Designing a nanobody against a metagenomic tail protein

The site on this tail protein, found in metagenomes, posed a problem of mixed chemistry. Its loops and strands set acidic and basic side chains among aromatic and aliphatic ones, so a binder had to cover nonpolar surface while finding partners for the polar groups it shielded from water.

Target sequence: MARVTRTITSDAFTDPVKLSGYFNLSISGTWTGTITVQRSFDLGDTWHDVDTFTANTEEYGLEPEHTNAVYYRIGAKSSAFTGGSCNLRLSN

Starting nanobody sequence: QVQLVETGGGLVQAGGSLRLSCATSGFTYSNALNGWYRQAPGKERELVASIYYYGGEIYADSVKGRFTISRDNAKNTISLEMNSLKPDDTAVYYCNIRDSLFPDSSNWGQGTQVTVSS

A model of the two together, with the target as the first chain:
């Protein structure tokens, strides 16, 4: 089972986590800005946006690839976090 | 611009070990991606290992179980412990530090040669 968390007060991402199949995400806290979920197909070398959120969220996702490693991270891109403290989790 | 200096390369017999080190300066760890890459002659540079803010580590499949990345924040160094070396590991090894928020912010060292003889 895989899990990463981070509480951010500025632009930052969680450490990456390898995910496959169904997974959960959690965004909580008192904050403003835009949170972005990203994934990587090259072991974390480059990252691609998957989804964005502007409010607290409890959701799930699905990574259909199960042959090659796919890594995910969640956080705020440059200039995207505008205030507060935000708790981030990706897990399965 | 961050200056990166790789050390610890050399000639080693297959099955041997080496420890590479990279001195870093002035870079914050809150969003830093710290990684080791390698480039063999005639091949593209490839990621070997990386270490992240909370200590998460990623390894290329070809080195997993044989190489270990580590970070010493007090000494501002990142290291790559290479065990069970194979001739296919022969390459110039580069340390790379970048802000994960700014993909174009890559900083590369001059590289250190690792040669594994059979």
């Amino acid at each position: 089972m895989a899990r990463v968390t981070r509480t951010i007060t500025s632009d930052a991402f969680t450490d990456p986590v390898k995910l496959s199949g169904y997974f959960n995400l959690s965004i909580s806290g008192t904050w403003t800005g835009t949170i972005t979920v990203q994934r990587s197909f090259d072991l974390g070398d480059t990252w691609h946006d998957v989804d964005t959120f502007t409010a607290n969220t409890e959701e799930y996702g699905l990574e259909p690839e199960h042959t090659n490693a796919v890594y995910y991270r969640i956080g705020a891109k440059s200039s995207a976090f505008t205030g507060g403290s935000c708790n981030l989790r990706l897990s399965n | 611009q961050v200056q990166l200096v790789e050390t610890g390369g050399g000639l080693v017999q297959a099955g041997g070990s080496l420890r590479l080190s990279c001195a870093t300066s002035g870079f914050t760890y809150s969003n830093a991606l710290n990684g080791w890459y390698r480039q063999a002659p005639g091949k593209e540079r490839e990621l070997v290992a990386s270490i992240y803010y909370y200590g998460g580590e990623i390894y290329a499949d070809s080195v997993k179980g044989r190489f270990t990345i580590s970070r010493d924040n007090a000494k501002n160094t990142i290291s790559l412990e290479m065990n069970s070396l194979k001739p296919d590991d022969t390459a110039v090894y580069y340390c790379n530090i970048r802000d994960s928020l700014f993909p174009d912010s890559s900083n590369w060292g001059q590289g250190t040669q690792v040669t594994v003889s059979s």

All structures, and all gains, losses and neutral effects, were computed rather than measured. Numbering runs sequentially along each chain, without an antibody scheme, and residues belong to the binder unless assigned to the target.

At the start, CDR1 lay by target R6, D11 and A12, CDR2 gathered around target D15 and P16, and CDR3 reached target residues including F13, D45 and R73. Framework Y37 and L47 met target D45 and L43, respectively. Each variant was made from, and compared with, the best design so far, called the incumbent.

1. Incorporating S30A and I58K was predicted to reduce affinity sharply. S30 had bonded to target R6 through its backbone, which alanine also offers, whereas I58 had rested against target P16, L43 and Y71. The variant could not be placed reliably on the target. A charge on that nonpolar patch was a plausible cause, although the replacements were not separated. The starting design remained the incumbent.

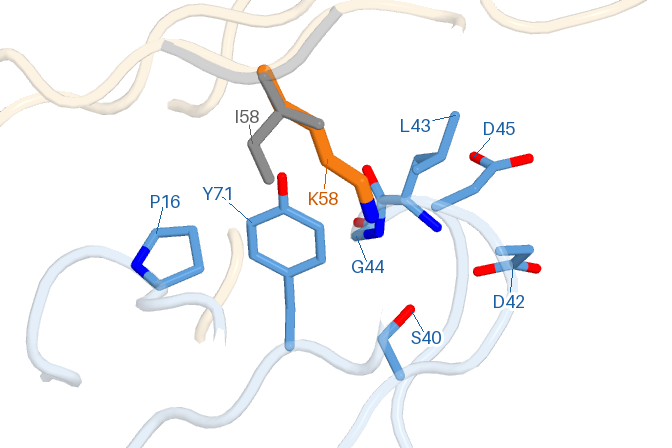
I58K laid onto the earlier pose near target P16, L43 and Y71, with the old side chain gray, the new one orange and target residues blue. These views use one predicted model apiece and draw its polar contacts as dashes; the text follows the consensus of the predictions, so the two can differ.

2. N31T with Y52R likely disfavored complex formation, by a large computed margin. N31 had hydrogen-bonded to the backbone of target D11, and Y52 had covered target D15 and P16 while bonding to the target's G44 backbone. No dependable binding geometry emerged. Arginine may have been a poor substitute for a flat ring, even near acidic residues, and the pair was discarded.

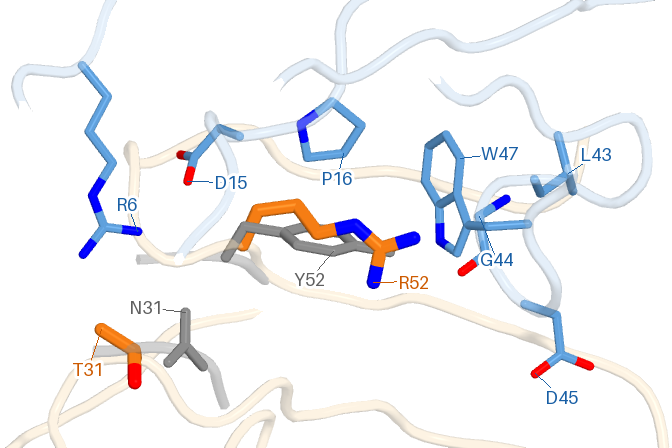
Y52R and N31T superimposed on the earlier pose, with target R6, D15, P16 and G44.

3. Modeling suggested that, upon G56T and S100A, the binder gained affinity for the target. T56 preserved glycine's backbone bond to target D15, added a side-chain bond to it, and nestled against target D15 and P16. A100 kept serine's backbone bond to target R73. Threonine's hydroxyl and methyl groups seemed well matched to an aspartate beside a proline, though either replacement could have contributed. Both were carried forward.

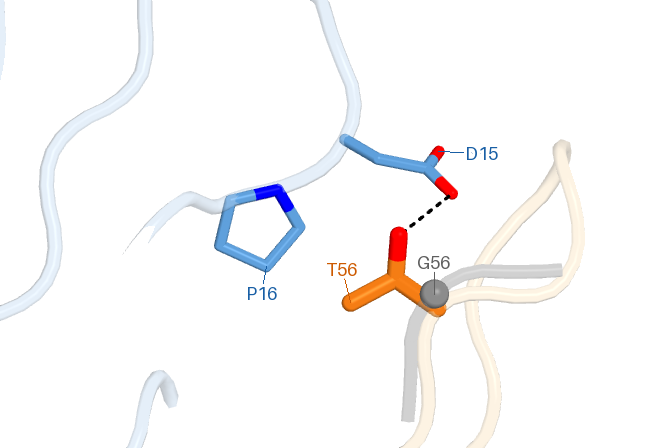
G56T beside target D15 and P16.

4. The L101A, F102N variant looked like an improvement in predicted binding. In CDR3, L101 had touched target D11, F13 and K77, and F102 had leaned on target S78. Alanine retained only the contact with target F13, asparagine found no steady partner, and Y54 lost a hydrogen bond to target R6. These losses did not explain the gain. The variant became the incumbent.

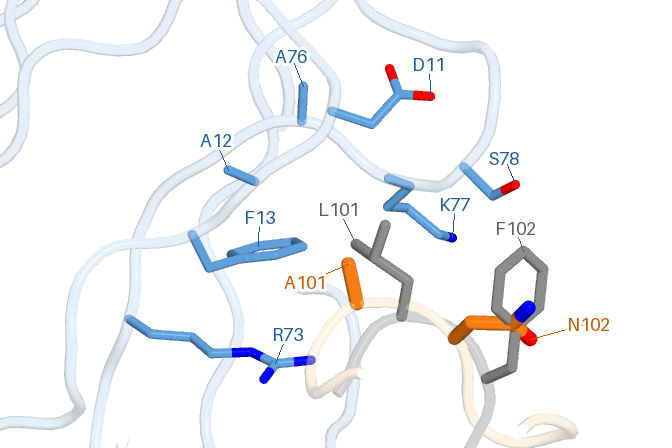
L101A and F102N near target D11, F13, K77 and S78.

5. After I58T and A100R, the binder was expected to bind far more loosely. The model gave no trustworthy pose. Threonine offered less hydrocarbon than isoleucine to target P16, L43 and Y71, while arginine brought bulk and positive charge to a position whose backbone had bonded to target R73. Either could have been disruptive, and neither was kept.

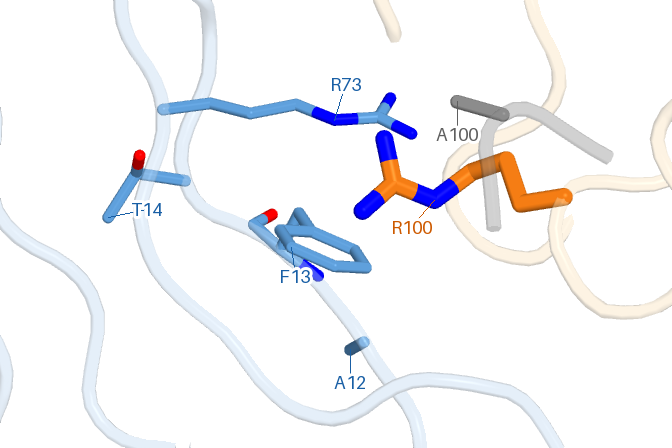
A100R laid onto the earlier pose beside target F13 and R73.

6. When L33I was applied, binding was predicted to strengthen greatly. This CDR1 leucine had made no steady target contact, and isoleucine only grazed target R73. Elsewhere, packing against target F13 passed from A101 to A100, Y52 lost its bond to the target's G44 backbone, and R98 lost its salt bridge to target D45. The gain belonged to this lone replacement, but its mechanism was unclear; the β-branched side chain may have repositioned neighboring loops. I33 joined the incumbent.

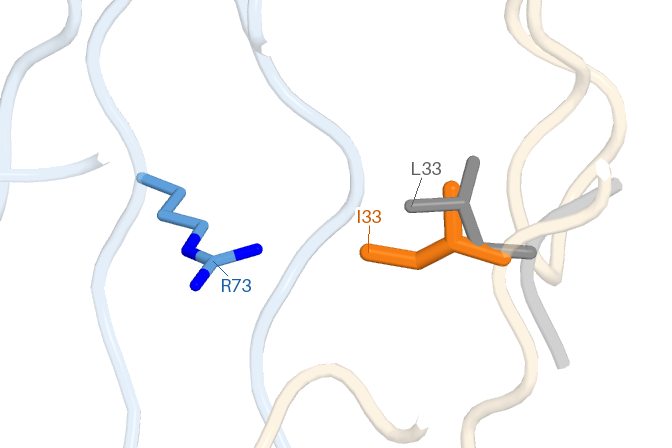
L33I with target R73.

7. Incorporating Y52I and A100N greatly reduced the computed affinity. I52 still met target D15 and P16 but no longer reached target W47, as tyrosine had in the incumbent. N100 added a hydrogen bond to the target's F13 backbone, while S30 lost its bond to target R6. The new bond, and gains elsewhere, perhaps failed to repay the missing ring or the cost of stripping water from an amide. The incumbent stood.

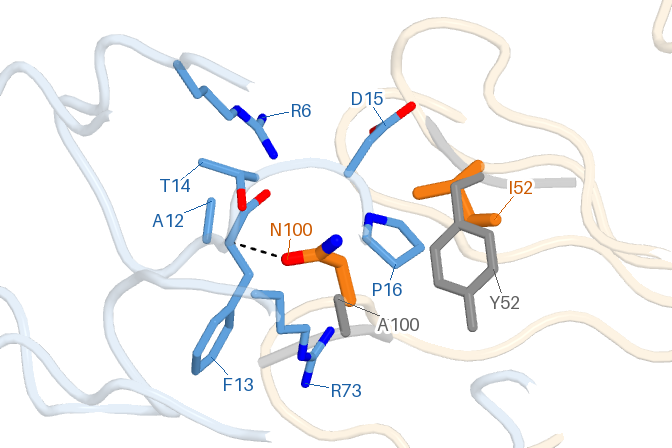
A100N and Y52I among target F13, D15, P16 and R73.

8. S30H with Y54R likely disfavored complex formation, according to the model. H30 kept the backbone bond to target R6 and added bonds to target S10 and D11. At position 54, however, a ring that had lain against target R6 gave way to a positive charge close to it. Repulsion was a reasonable explanation, and the pair was dropped.

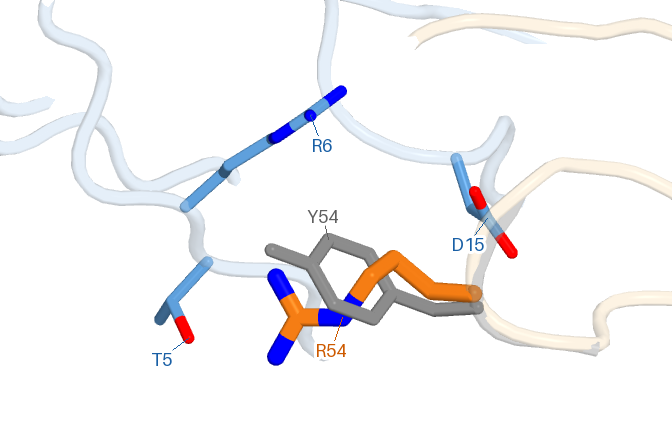
Y54R near target T5, R6 and D15.

9. Modeling suggested that, upon T56P and A101N, the binder lost much of its affinity. T56 had hydrogen-bonded to target D15, and proline has neither a hydroxyl nor a backbone NH to donate. In the incumbent, A101 had fitted against target D11 and K77 and bonded backbone to backbone with target S78. Without a credible pose for the variant, neither site could be singled out. The incumbent was unchanged.

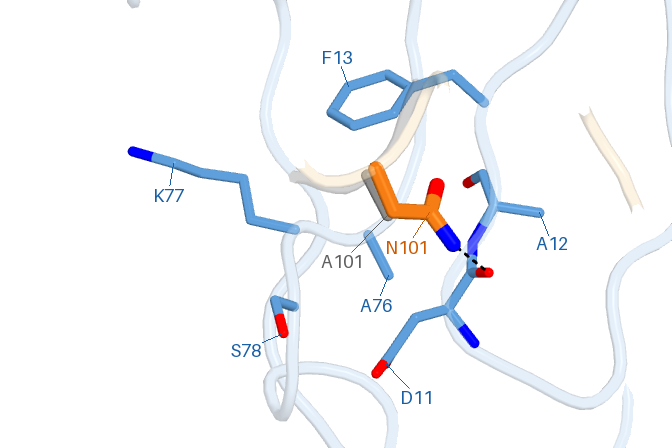
A101N with target D11, F13, K77 and S78.

10. The T56A, Y59K variant looked like a step backward in predicted affinity. A56 kept the backbone bond and packing with target D15, but gave up the side-chain bond and the contact with target P16. Position 59 merely brushed target L43 as either tyrosine or lysine. This supported a role for threonine's side chain without isolating it, and both replacements were set aside.

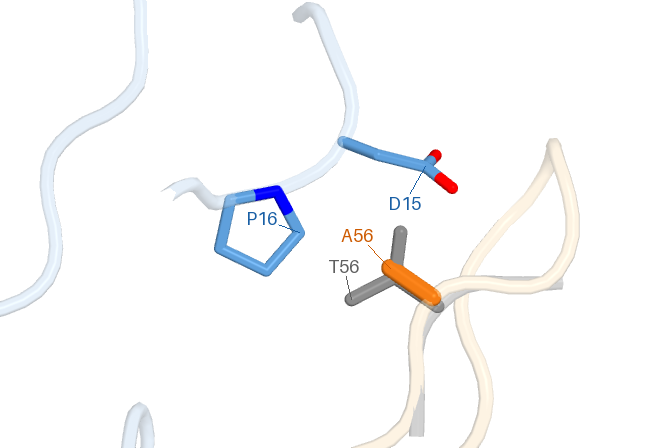
T56A next to target D15 and P16.

11. After Y53E and T56P, the binder was predicted to bind more loosely. E53 exchanged packing against target R6 for a salt bridge. P56 still touched target D15 but made no hydrogen bond to it, and neighboring G55 lost its own. Proline therefore allowed a bound pose here, but damage to the bonding around that aspartate apparently outweighed the new charge pair. Neither replacement was retained.

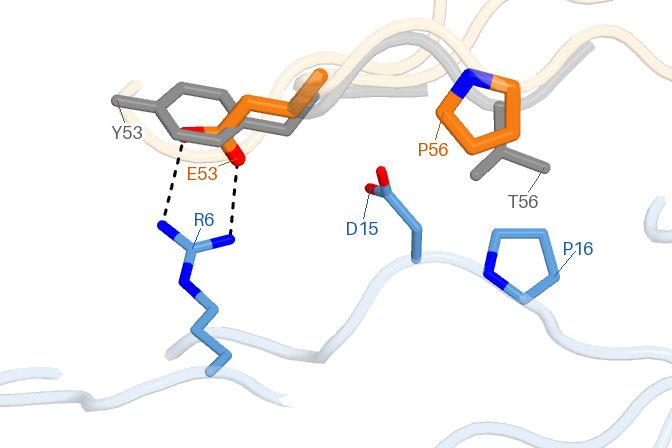
Y53E and T56P with target R6, D15 and P16.

12. When Y54K and A101W were applied, binding was expected to weaken greatly. K54 held on to target D15 but lost tyrosine's contact with target R6. W101 spread over target D11, F13, K77 and S78, yet alanine's backbone bond to target S78 disappeared, as did A100's packing against target F13. The large ring may have displaced CDR3, and lysine may have been unwelcome near an arginine. The incumbent stayed.

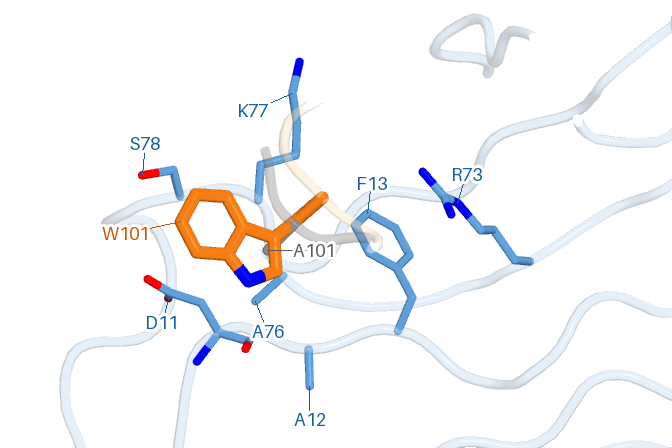
A101W among target D11, F13, K77 and S78.

13. Incorporating N102Y left the predicted affinity about the same. Asparagine had only skimmed target S78, whereas tyrosine settled against it. Covering this small polar residue with a ring seemed to be worth little, and the incumbent kept N102.

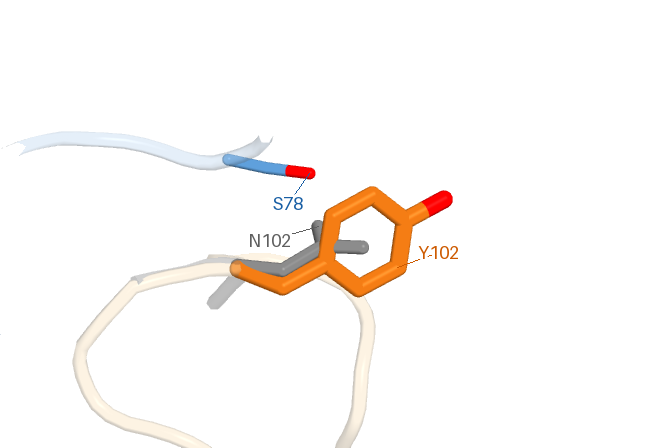
N102Y beside target S78.

14. I58L with P103D likely left complex formation essentially unaffected, as modeled. Leucine maintained isoleucine's contacts with target P16 and Y71, though not with target L43. D103 made glancing contact with target R73, where proline had had no steady partner. Set beside the lysine and threonine variants, this suggested that position 58 needed a sizable nonpolar group more than an exact shape. The pair was not adopted.

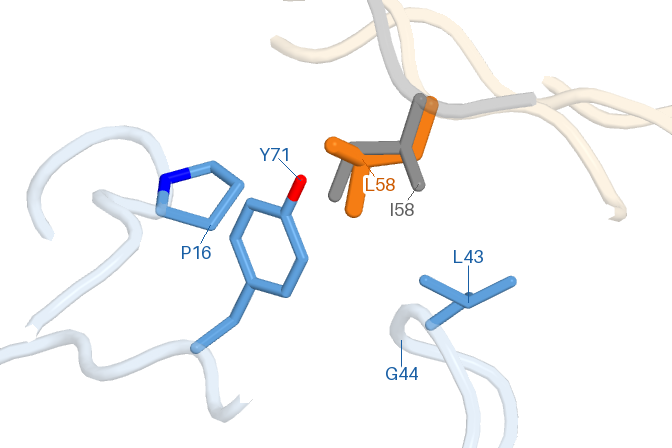
I58L near target P16, L43 and Y71.

15. Modeling suggested that, upon Y54R and R98N, the binder lost affinity for the target. R54 again lacked tyrosine's packing against target R6. In CDR3, R98 had reached the backbone of target G44 and D45 with hydrogen bonds, while the shorter asparagine made no lasting contact. Both losses were plausible causes, and the incumbent was retained.

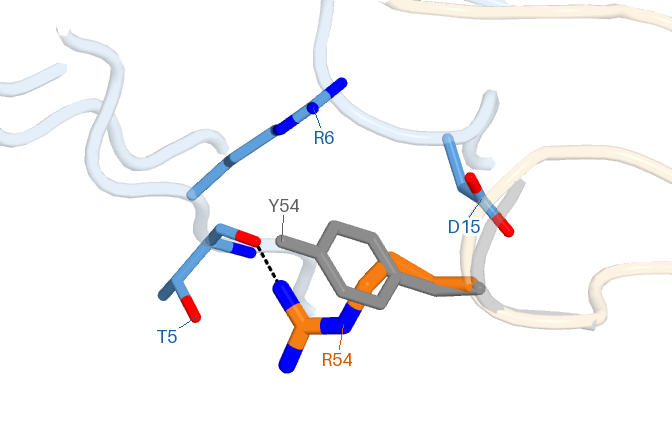
Y54R alongside target T5, R6 and D15.

16. The N31D, Y53S variant looked like an improvement in computed affinity. D31 turned asparagine's hydrogen bond with target R6 into a salt bridge and preserved the contacts with target A12 and F13. S53 gave up tyrosine's packing against target R6 but kept the backbone bond to target D15. S30's bond to target R6 and A100's packing against target F13 were lost. Charge pairing, perhaps eased by the smaller serine, may have more than compensated. Both replacements entered the incumbent.

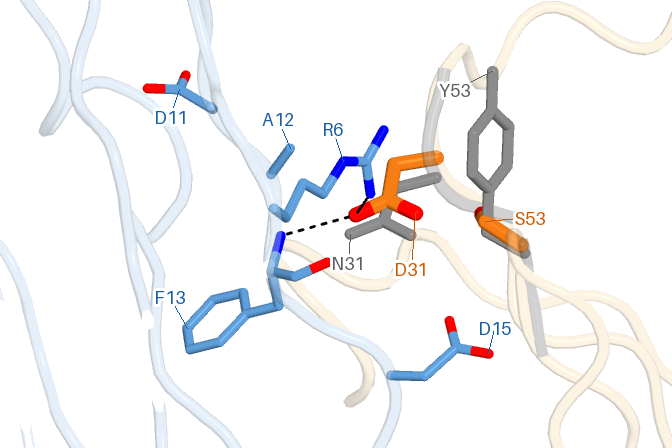
N31D and Y53S with target R6, A12, F13 and D15.

17. After S53R and A100Q, the binder was expected to bind more loosely. R53 lost serine's backbone bond to target D15 and placed a like charge near target R6. Q100 added hydrogen bonds to target F13, T14 and R73, while Y52 lost contact with target W47. Repulsion or crowding probably cost more than the added bonds returned, and the pair was rejected.

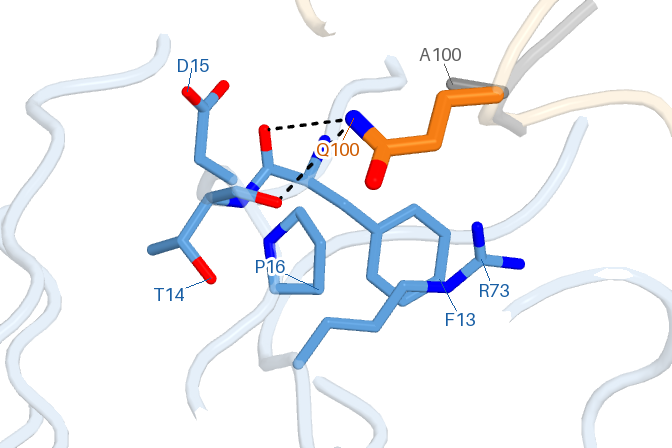
A100Q near target F13, T14 and R73.

18. When Y52F and Y54E were applied, binding was predicted to persist roughly unchanged. F52 still covered target D15 and P16, though not target W47, so that contact appeared dispensable. E54 kept tyrosine's contacts and formed a salt bridge with target R6, but also sat close to the negative charge of target D15. Attraction and repulsion may have offset each other. The incumbent remained.

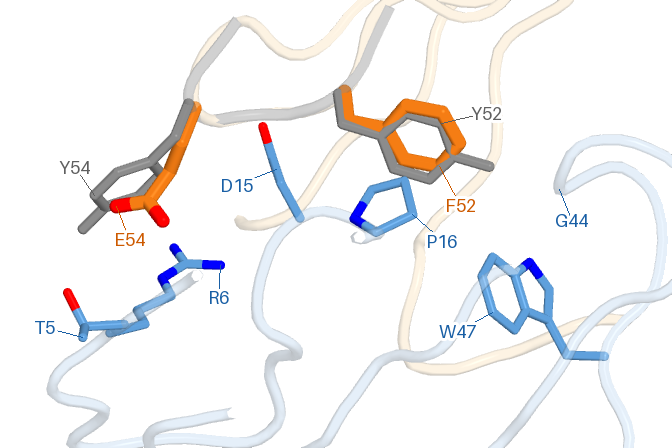
Y52F and Y54E among target R6, D15, P16 and W47.

19. Incorporating S53G and Y54E did not appreciably alter the modeled affinity. Both positions kept their backbone bonds to target D15, and E54 lay against target R6 and D15, this time without a salt bridge. The result suggested that serine's side chain was not essential and that the loop's backbone did much of the work. Neither replacement was carried forward.

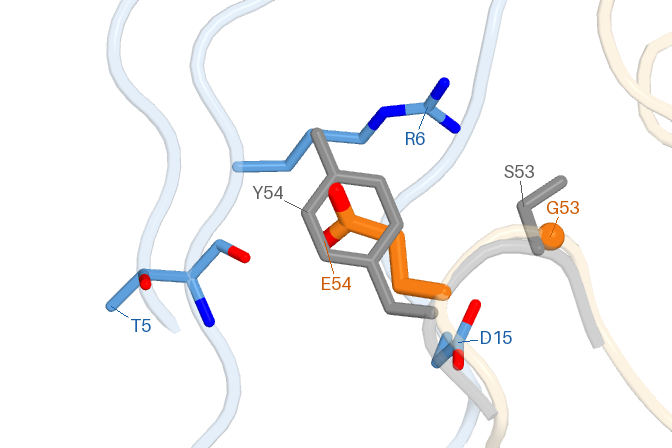
Y54E and S53G beside target T5, R6 and D15.

The best design overall was variant 16, which carried N31D, L33I, Y53S, G56T, S100A, L101A and F102N. Its interface was modeled with confidence, and it was predicted to bind far better than the starting nanobody.

Final sequence: QVQLVETGGGLVQAGGSLRLSCATSGFTYSDAINGWYRQAPGKERELVASIYSYGTEIYADSVKGRFTISRDNAKNTISLEMNSLKPDDTAVYYCNIRDAANPDSSNWGQGTQVTVSS

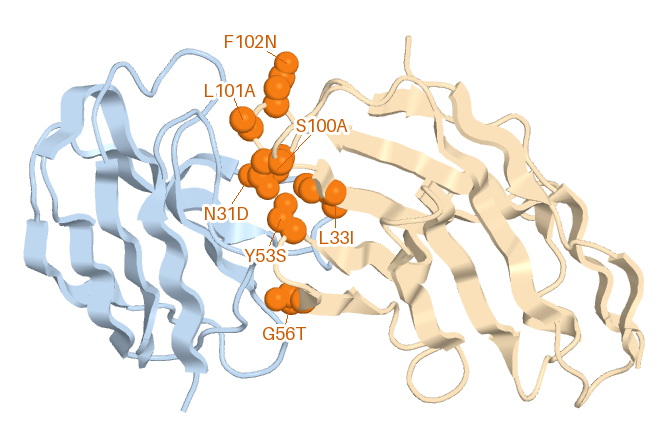
The whole final complex, with the target pale blue, the binder pale orange and side chains that differ from the start as orange spheres.

The predictions favored an interface built around target D15, held by the backbone of binder positions 53 to 56 and by a threonine side chain at 56. Near target R6, they favored aspartate at 31 together with a small residue at 53, and accepted tyrosine or glutamate at 54. Around target P16, they favored an aromatic ring at 52 and isoleucine or leucine at 58. Y37, L47 and the long side chain of R98 engaged the target loop bearing G44 and D45, although the framework positions were never varied. Alanine suited 100 and 101, whose backbones bonded to target R73 and S78, while 102 accepted asparagine or tyrosine. Isoleucine at 33 gave the only gain traceable to a single replacement, despite scarcely touching the target.

The predictions disfavored positive charge at 53 or 54, proline at 56, nonaromatic residues at 52, polar residues at 58, a short side chain at 98, and enlargement of 100 or 101. These cautions were inferred from paired replacements. Added contacts were an unreliable guide, and a better one was to preserve the backbone bonds to target D15 and S78 while complementing the charge of target R6.